Side-chain requirements of a minibinder against a YD repeat-containing protein

The target was a YD repeat-containing protein from Williamwhitmania taraxaci, and the sequence used may represent a single domain. Its site combined a largely hydrophobic helical stretch near the amino terminus with a surface of strands and loops rich in tyrosines and charged residues.

Target sequence: MFLKIRTMRFYYIIAVLLLTALSLSGQSKKKIRAAEIQVKITWKIDYVGGQEVKRKEKEETFTTSGEIAEYIEYENDGSTKSHIKYTYSAEDNLLKEVTLDKNGSVEQTIEYTYKGKLKTEKRTLNPKGIPISKKLYEYKFFK

Starting binder, a helical design of 64 residues: GLSPEEEREREDREMAREALEFFLENIPEIKRFFKRNGITEESLFEALLKPPDEAEEFLRRVAQ

Folding the sequences together gives this model.
Amino acid sequence: MFLKIRTMRFYYIIAVLLLTALSLSGQSKKKIRAAEIQVKITWKIDYVGGQEVKRKEKEETFTTSGEIAEYIEYENDGSTKSHIKYTYSAEDNLLKEVTLDKNGSVEQTIEYTYKGKLKTEKRTLNPKGIPISKKLYEYKFFK
Amino acid sequence: GLSPEEEREREDREMAREALEFFLENIPEIKRFFKRNGITEESLFEALLKPPDEAEEFLRRVAQ
Repeated sequence: MFLKIRTMRFYYIIAVLLLTALSLSGQSKKKIRAAEIQVKITWKIDYVGGQEVKRKEKEETFTTSGEIAEYIEYENDGSTKSHIKYTYSAEDNLLKEVTLDKNGSVEQTIEYTYKGKLKTEKRTLNPKGIPISKKLYEYKFFK
Repeated sequence: GLSPEEEREREDREMAREALEFFLENIPEIKRFFKRNGITEESLFEALLKPPDEAEEFLRRVAQ
């Protein structure tokens, strides 16, 4: 009984988190689009011995629809911690995600294929563009 | 060994982690949102163990 109640609550909490995250994502996209933001730079300032130490923490580039197009995060020493580029269809479906290493070379590419809004394939490519794994999504409909 | 209660808690945590990984893998928009806001899988996993209103407040607070 306790396990059954906890399991049902667990799924409810997952639903709450997903719906909340989608809502917040949509609000963020609308604000970015409305403000016509193309690039957002986040600076971090640390105070060491009374001196300012300023460094770029993150740089985000957006499409005209407010979707994230490029994400760059930096280590404290200025080297790249994370670098990802995103490509979208005209309908704003994510088509491609390219992860780059600290030298700007491709580390991984993920490609998505759709039938309408339904994702049908996800392909992971190595740095040379060779597919190394694939997921296929098959749907069976009531009608 | 673990007590029966501790074993149950371990199993629940494992189930929660598997469910999160499944949704992040299948909903890239949410994955991108979490990345942008510095929300880790571990913090999401911990949020699943909280009451629903606390879990929602966590996301709203972090995302501002």

All structures and binding outcomes came from predictions of the interface, and none was tested by experiment. Each variant was made from the running best and compared with it, and its substitutions were carried forward only if it ranked higher.

1. Changing aspartate 12 to isoleucine, arginine 36 to histidine and leucine 48 to valine was predicted to impair binding. In the binder's second helix, Arg36 had formed a salt bridge with target Glu60 and a hydrogen bond with Ser28. The shorter histidine made neither, lying instead against target Tyr71 and Tyr86. Binder Ile12 gave up a salt bridge to target Arg6, while Val48 stayed on the hydrophobic helix. The lost polar contacts may have been responsible, but the three effects could not be separated, and the starting design was retained.

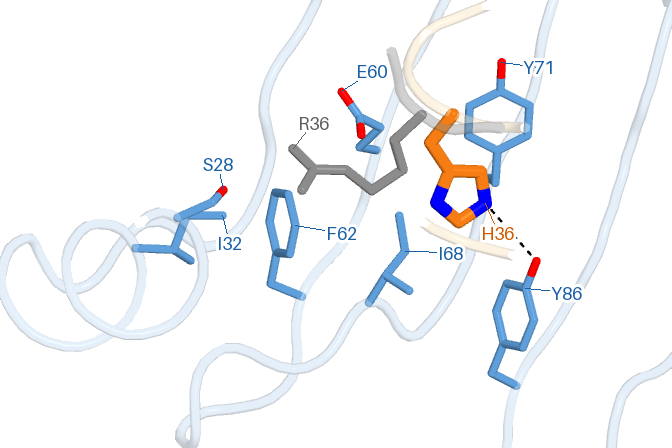
Arginine 36 to histidine near target Ser28, Glu60, Tyr71 and Tyr86, with the old side chain in gray, the new one in orange and target residues in blue. Only one of the repeated predictions is pictured each time, with dashes for its possible hydrogen bonds; the discussion ignores those that don't recur across predictions.

2. Leucine 48 to alanine, made alone, was predicted to improve binding. From the binder's third helix, the leucine had rested on target Ile13, Ile14 and Leu17, whereas alanine kept both isoleucines and exchanged Leu17 for Phe10. Binder Phe34, Leu44 and Glu56 gained contacts with target Leu18, Leu17 and Val16, respectively, although binder Phe23 left target Ile14. The smaller side chain probably let the surrounding residues settle against the target helix. This variant became the running best.

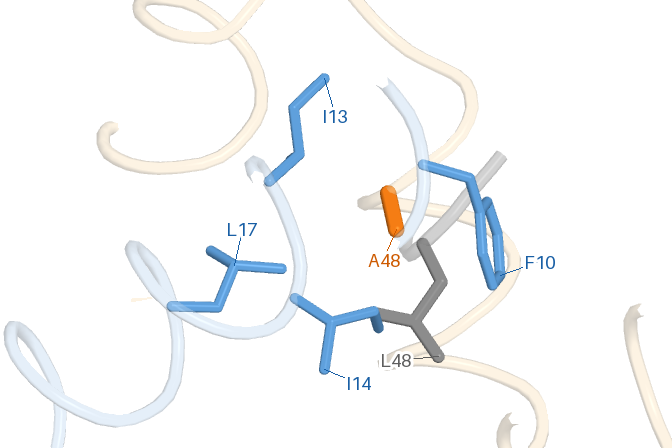
Leucine 48 to alanine among target Phe10, Ile13, Ile14 and Leu17.

3. The combination of aspartate 12 to glutamate, isoleucine 27 to leucine and alanine 47 to leucine was predicted to impair binding severely. Binder Asp12 had lain against target Phe10, while Ile27 and Ala47 had only grazed the target helix. The variant could not be placed reliably on the target, so no new contacts were available to explain the result, and it was discarded.

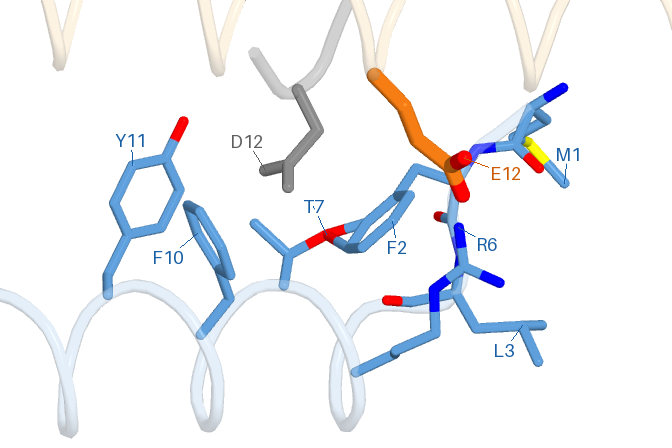
Aspartate 12 to glutamate near target Leu3, Arg6, Phe10 and Tyr11, with the variant superimposed on the earlier design's pose.

4. Isoleucine 30 to valine and proline 52 to lysine were together predicted to improve binding. Binder Val30 kept the contact with target Leu22 and met Ala21 in place of Leu18. In the binder's fourth helix, Lys52 preserved the proline's contact with target Ile13 and also reached Val16, plausibly through the hydrocarbon portion of its long side chain. Neither substitution could be credited alone, and both joined Ala48 in the running best.

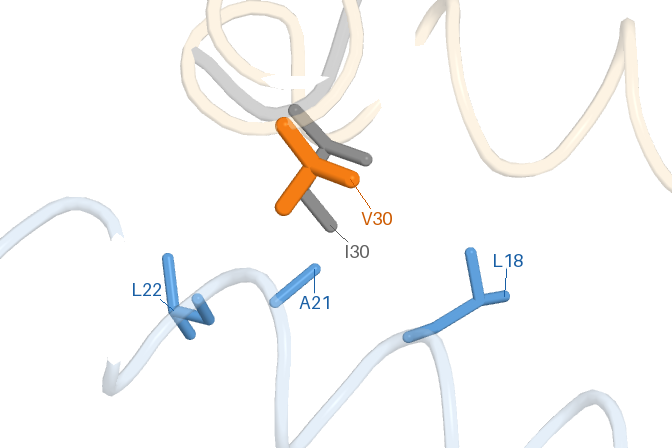
Isoleucine 30 to valine beside target Leu18, Ala21 and Leu22.

5. A variant carrying phenylalanine 34 to leucine, proline 51 to arginine and lysine 52 to arginine was predicted to impair binding greatly. The ring of binder Phe34 had covered target Leu18 and Ala21, but leucine scarcely reached Ala21. The binder shifted on the target, with Arg52 now against target Arg9 and Phe10 and Arg51 only brushing target Ile13. Loss of the aromatic packing may have unseated it, although the arginines could also have contributed. None of the changes was kept.

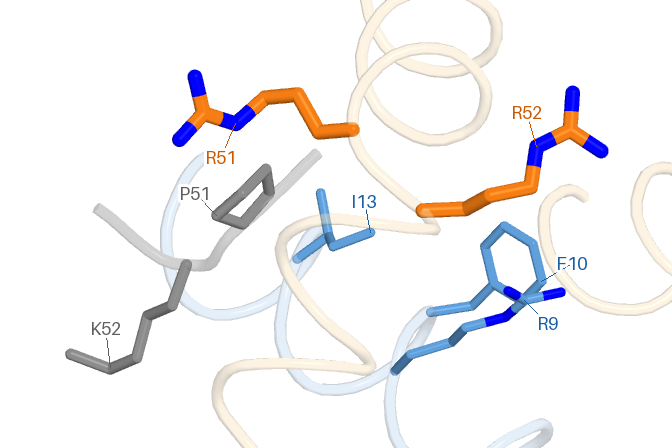
Lysine 52 to arginine and proline 51 to arginine near target Arg9, Phe10 and Ile13, with the old binder superimposed on the new pose.

6. On its own, aspartate 12 to tyrosine was predicted to impair binding sharply. The aspartate had made only glancing contact with target Thr7 and Tyr11, whereas tyrosine lay against Leu3, Arg6 and Thr7 and hydrogen-bonded to the Arg6 backbone. Elsewhere, binder Ala16 lost its packing and backbone hydrogen bond with target Tyr11, and binder Leu44 left target Ile14. The bulky ring seemed to gain its contacts by disturbing the existing fit, and aspartate was retained.

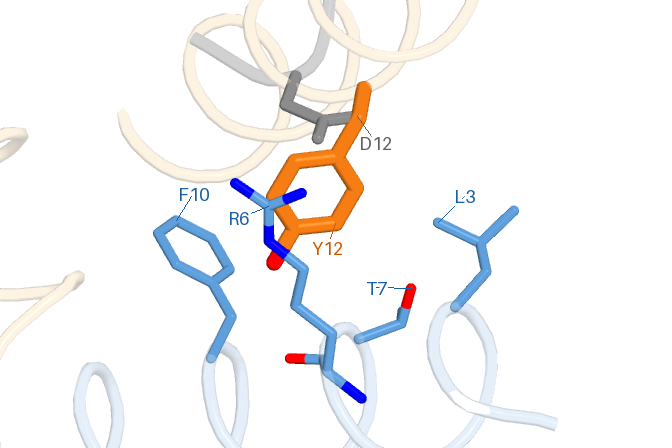
Aspartate 12 to tyrosine with target Leu3, Arg6, Thr7 and Phe10.

7. Pairing phenylalanine 33 to glutamate with phenylalanine 45 to tyrosine was predicted to impair binding severely. Binder Phe33 had sat on target Ala21, Leu24 and Ser25, and binder Phe45 on target Phe10 and Ile14. No dependable binding arrangement emerged for the variant, which was dropped. A charge and a hydroxyl would both be expected to suit these mostly nonpolar patches poorly, but their separate costs were unknown.

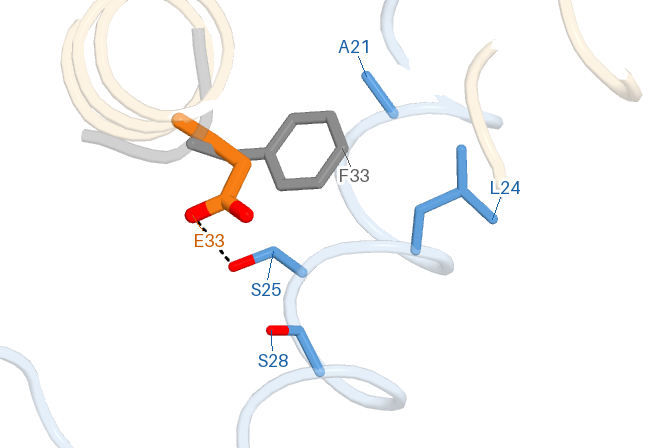
Phenylalanine 33 to glutamate beside target Ala21, Leu24, Ser25 and Ser28.

8. The single substitution of arginine 32 to tyrosine was predicted to impair binding greatly. Binder Arg32 had formed a salt bridge with target Glu67 and a hydrogen bond with Tyr88 while lying along Ile68, Tyr86 and Tyr88. Tyrosine kept only Ile68 of these partners, turning to target Tyr71 and a hydrogen bond with Glu60. A neutral, rigid ring apparently could not replace the charge and reach of arginine, which stayed in the running best.

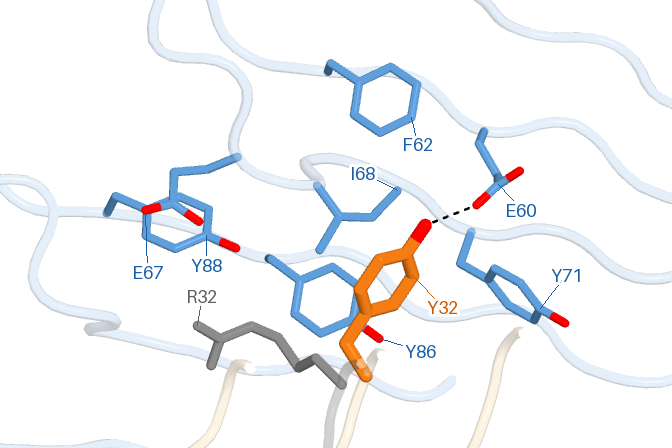
Arginine 32 to tyrosine among target Glu60, Glu67, Ile68, Tyr71 and Tyr88.

9. Taken together, phenylalanine 33 to tyrosine, phenylalanine 45 to tryptophan and lysine 52 to tyrosine were predicted to impair binding severely. All three original residues had lain against the target helix, and each replacement was bulkier. Crowding was one possible cause, but the variant had no trustworthy placement in which to check this, and it was set aside.

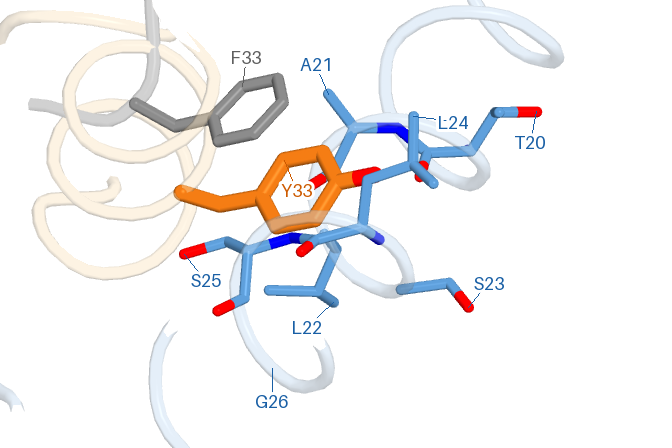
Phenylalanine 33 to tyrosine near target Ala21, Leu24 and Ser25, with the variant superimposed on the earlier design's pose.

10. Changing phenylalanine 45 to leucine, glutamate 56 to aspartate and leucine 59 to isoleucine was predicted to impair binding heavily. Binder Leu45 no longer held target Phe10 and Ile14, and binder Asp56 lost target Val16. Binder Ile59 kept target Leu17 and Thr20 but not Ala21. Each substitution preserved the broad chemical character yet lost contact, which suggested that length and shape mattered along this helix. The running best was unchanged.

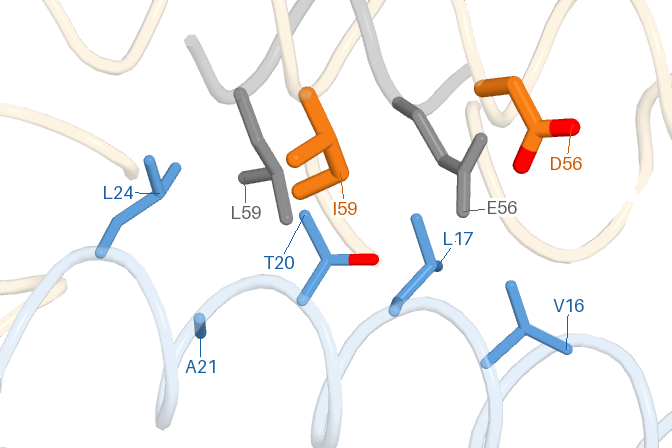
Leucine 59 to isoleucine and glutamate 56 to aspartate with target Val16, Leu17, Thr20 and Ala21.

11. Arginine 36 to methionine, accompanied by aspartate 53 to glutamate and glutamate 57 to alanine, was predicted to impair binding greatly. Methionine retained the packing against target Phe62 and Ile68 and the backbone hydrogen bond with Lys58. It removed a positive charge from beside target Lys40, but also forfeited the bonds to Glu60 and Ser28. Binder positions 53 and 57 had no persistent target contact before or after, so loss of the arginine was the likeliest cause, though not an isolated one. The variant was rejected.

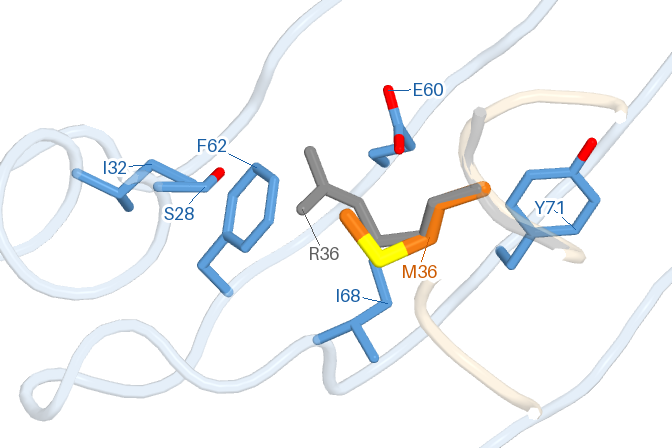
Arginine 36 to methionine among target Ser28, Glu60, Phe62 and Ile68.

12. A variant combining alanine 19 to methionine, isoleucine 27 to methionine and lysine 52 to arginine was predicted to improve binding. Binder Ala19 and Ile27 had hardly reached the target, whereas Met19 lay against target Tyr11 and Met27 against target Leu18 and Leu22. The long, flexible side chains probably filled space at the edge of the interface. Binder Arg52 kept target Val16 and exchanged contact with Ile13 for a hydrogen bond to Tyr12. These gains appeared to outweigh the lost contacts of binder Glu29 with target Ser25 and binder Arg60 with target Leu24. All three substitutions were carried forward, and the contrast with variant 5 showed that Arg52 could not be judged apart from its companions.

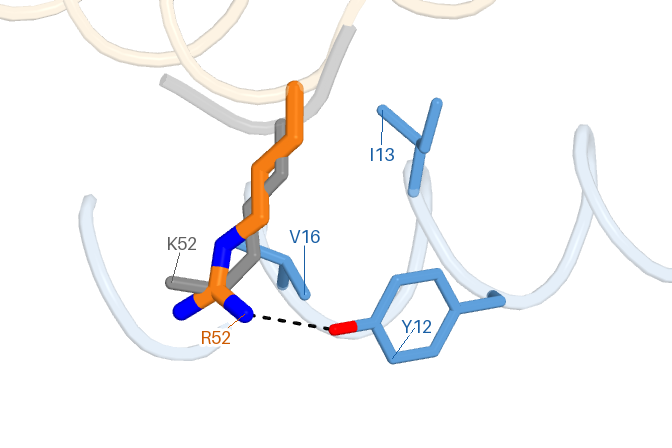
Lysine 52 to arginine beside target Tyr12, Ile13 and Val16.

13. Glutamate 25 to tryptophan, arginine 32 to methionine and alanine 63 to tyrosine were jointly predicted to impair binding sharply. Binder Trp25 spread over target Lys122, Lys135 and Tyr137, and binder Tyr63 reached target Leu24 and Ser28. However, the salt bridges from positions 25 and 32 to target Lys122 and Glu67 disappeared, as did the hydrogen bond to Tyr88. As in variant 8, new contacts seemed a poor exchange for paired charges, and the changes were not kept.

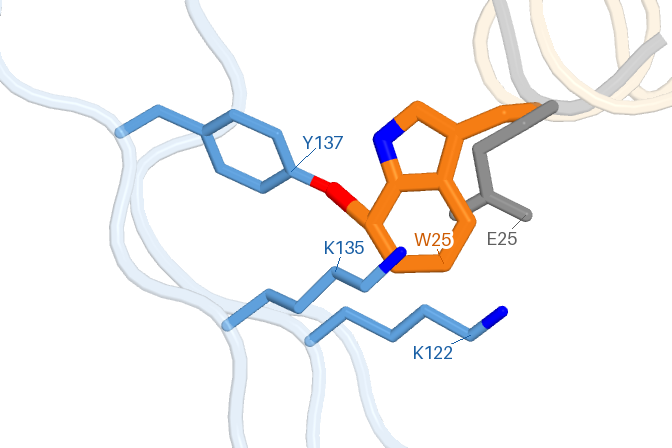
Glutamate 25 to tryptophan with target Lys122, Lys135 and Tyr137.

14. Methionine 19 to valine with arginine 36 to tryptophan was predicted to impair binding severely. The variant found no reliable position on the target, leaving only the old contacts as a guide. Valine may have been too short to reach target Tyr11, and tryptophan could not supply the salt bridge to target Glu60. Like the earlier variants that replaced binder Arg36, this one was discarded.

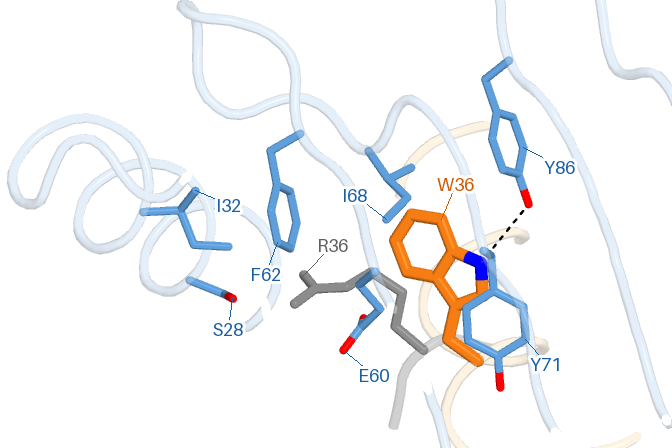
Arginine 36 to tryptophan among target Ser28, Glu60, Phe62, Ile68 and Tyr71.

15. Introducing leucine 24 to methionine, alanine 47 to phenylalanine and lysine 50 to tyrosine was predicted to impair binding. Binder Lys50, in a loop, had made a backbone hydrogen bond with target Arg9, but tyrosine only skimmed Arg9 and Ile13. Binder Phe47 remained marginal to target Leu17, and binder Met24 found no lasting partner. The substitutions thus added little direct packing while a hydrogen bond was lost, which may explain why the running best stood.

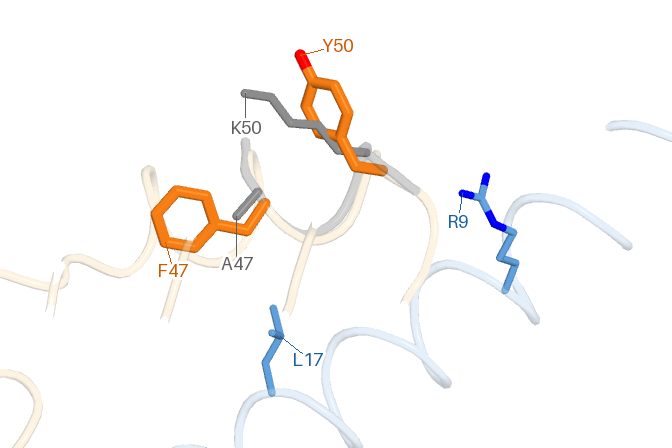
Lysine 50 to tyrosine and alanine 47 to phenylalanine near target Arg9 and Leu17.

16. Aspartate 12 to proline was predicted to leave binding essentially unchanged. The aspartate had rested on target Ile5 and Arg6, and proline met Thr7 instead. Although proline often disrupts helices, it was tolerated at this point in the binder's first helix. This suggested that the penalty in variant 6 arose more from the bulk of tyrosine than from loss of the charge. With no gain, the substitution was not adopted.

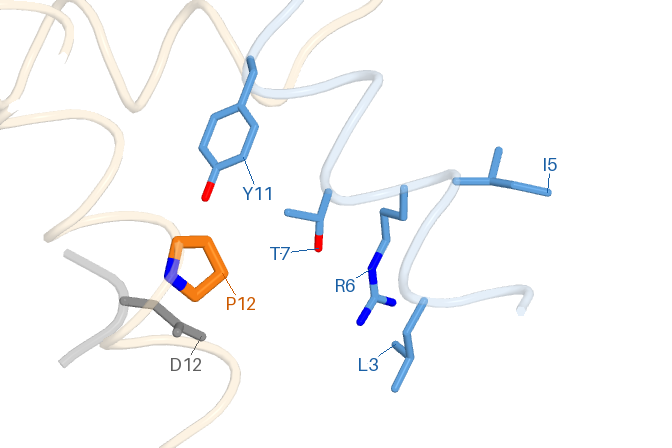
Aspartate 12 to proline with target Ile5, Arg6, Thr7 and Tyr11.

The best design overall was variant 12, with this sequence: GLSPEEEREREDREMAREMLEFFLENMPEVKRFFKRNGITEESLFEAALKPRDEAEEFLRRVAQ

It differed from the start by alanine 19 to methionine, isoleucine 27 to methionine, isoleucine 30 to valine, leucine 48 to alanine and proline 52 to arginine. Its interface was modelled with confidence, and its predicted binding was far better than that of the starting design.

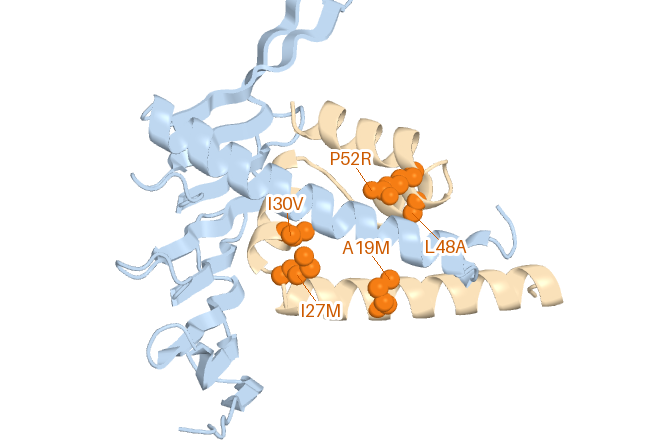
The whole final complex, with the target in pale blue, the binder in pale orange and the side chains that differ from the start as orange spheres.

Along the target helix, the predictions favored a closely fitted hydrophobic surface, built on binder Phe33, Phe34, Phe45, Leu44 and Leu59. They preferred a small residue at binder position 48, the only improvement traced to a single substitution. Valine at 30, methionines at 19 and 27 and a long basic side chain at 52 were favored as parts of combinations. Against the strands and loops, the predictions favored complementary charges, with binder Arg32, Arg36 and Glu25 paired with target Glu67, Glu60 and Lys122, respectively.

The clearest changes to avoid, each predicted to impair binding alone, were tyrosine at binder position 12 and tyrosine in place of Arg32. On the less direct evidence of combined substitutions, the predictions also disfavored removing the charge at 25 or 36, replacing the phenylalanines at 33, 34 or 45, and enlarging Ala47. Added bulk was favored only in variants that reached the target helix while keeping those phenylalanines and salt bridges in place.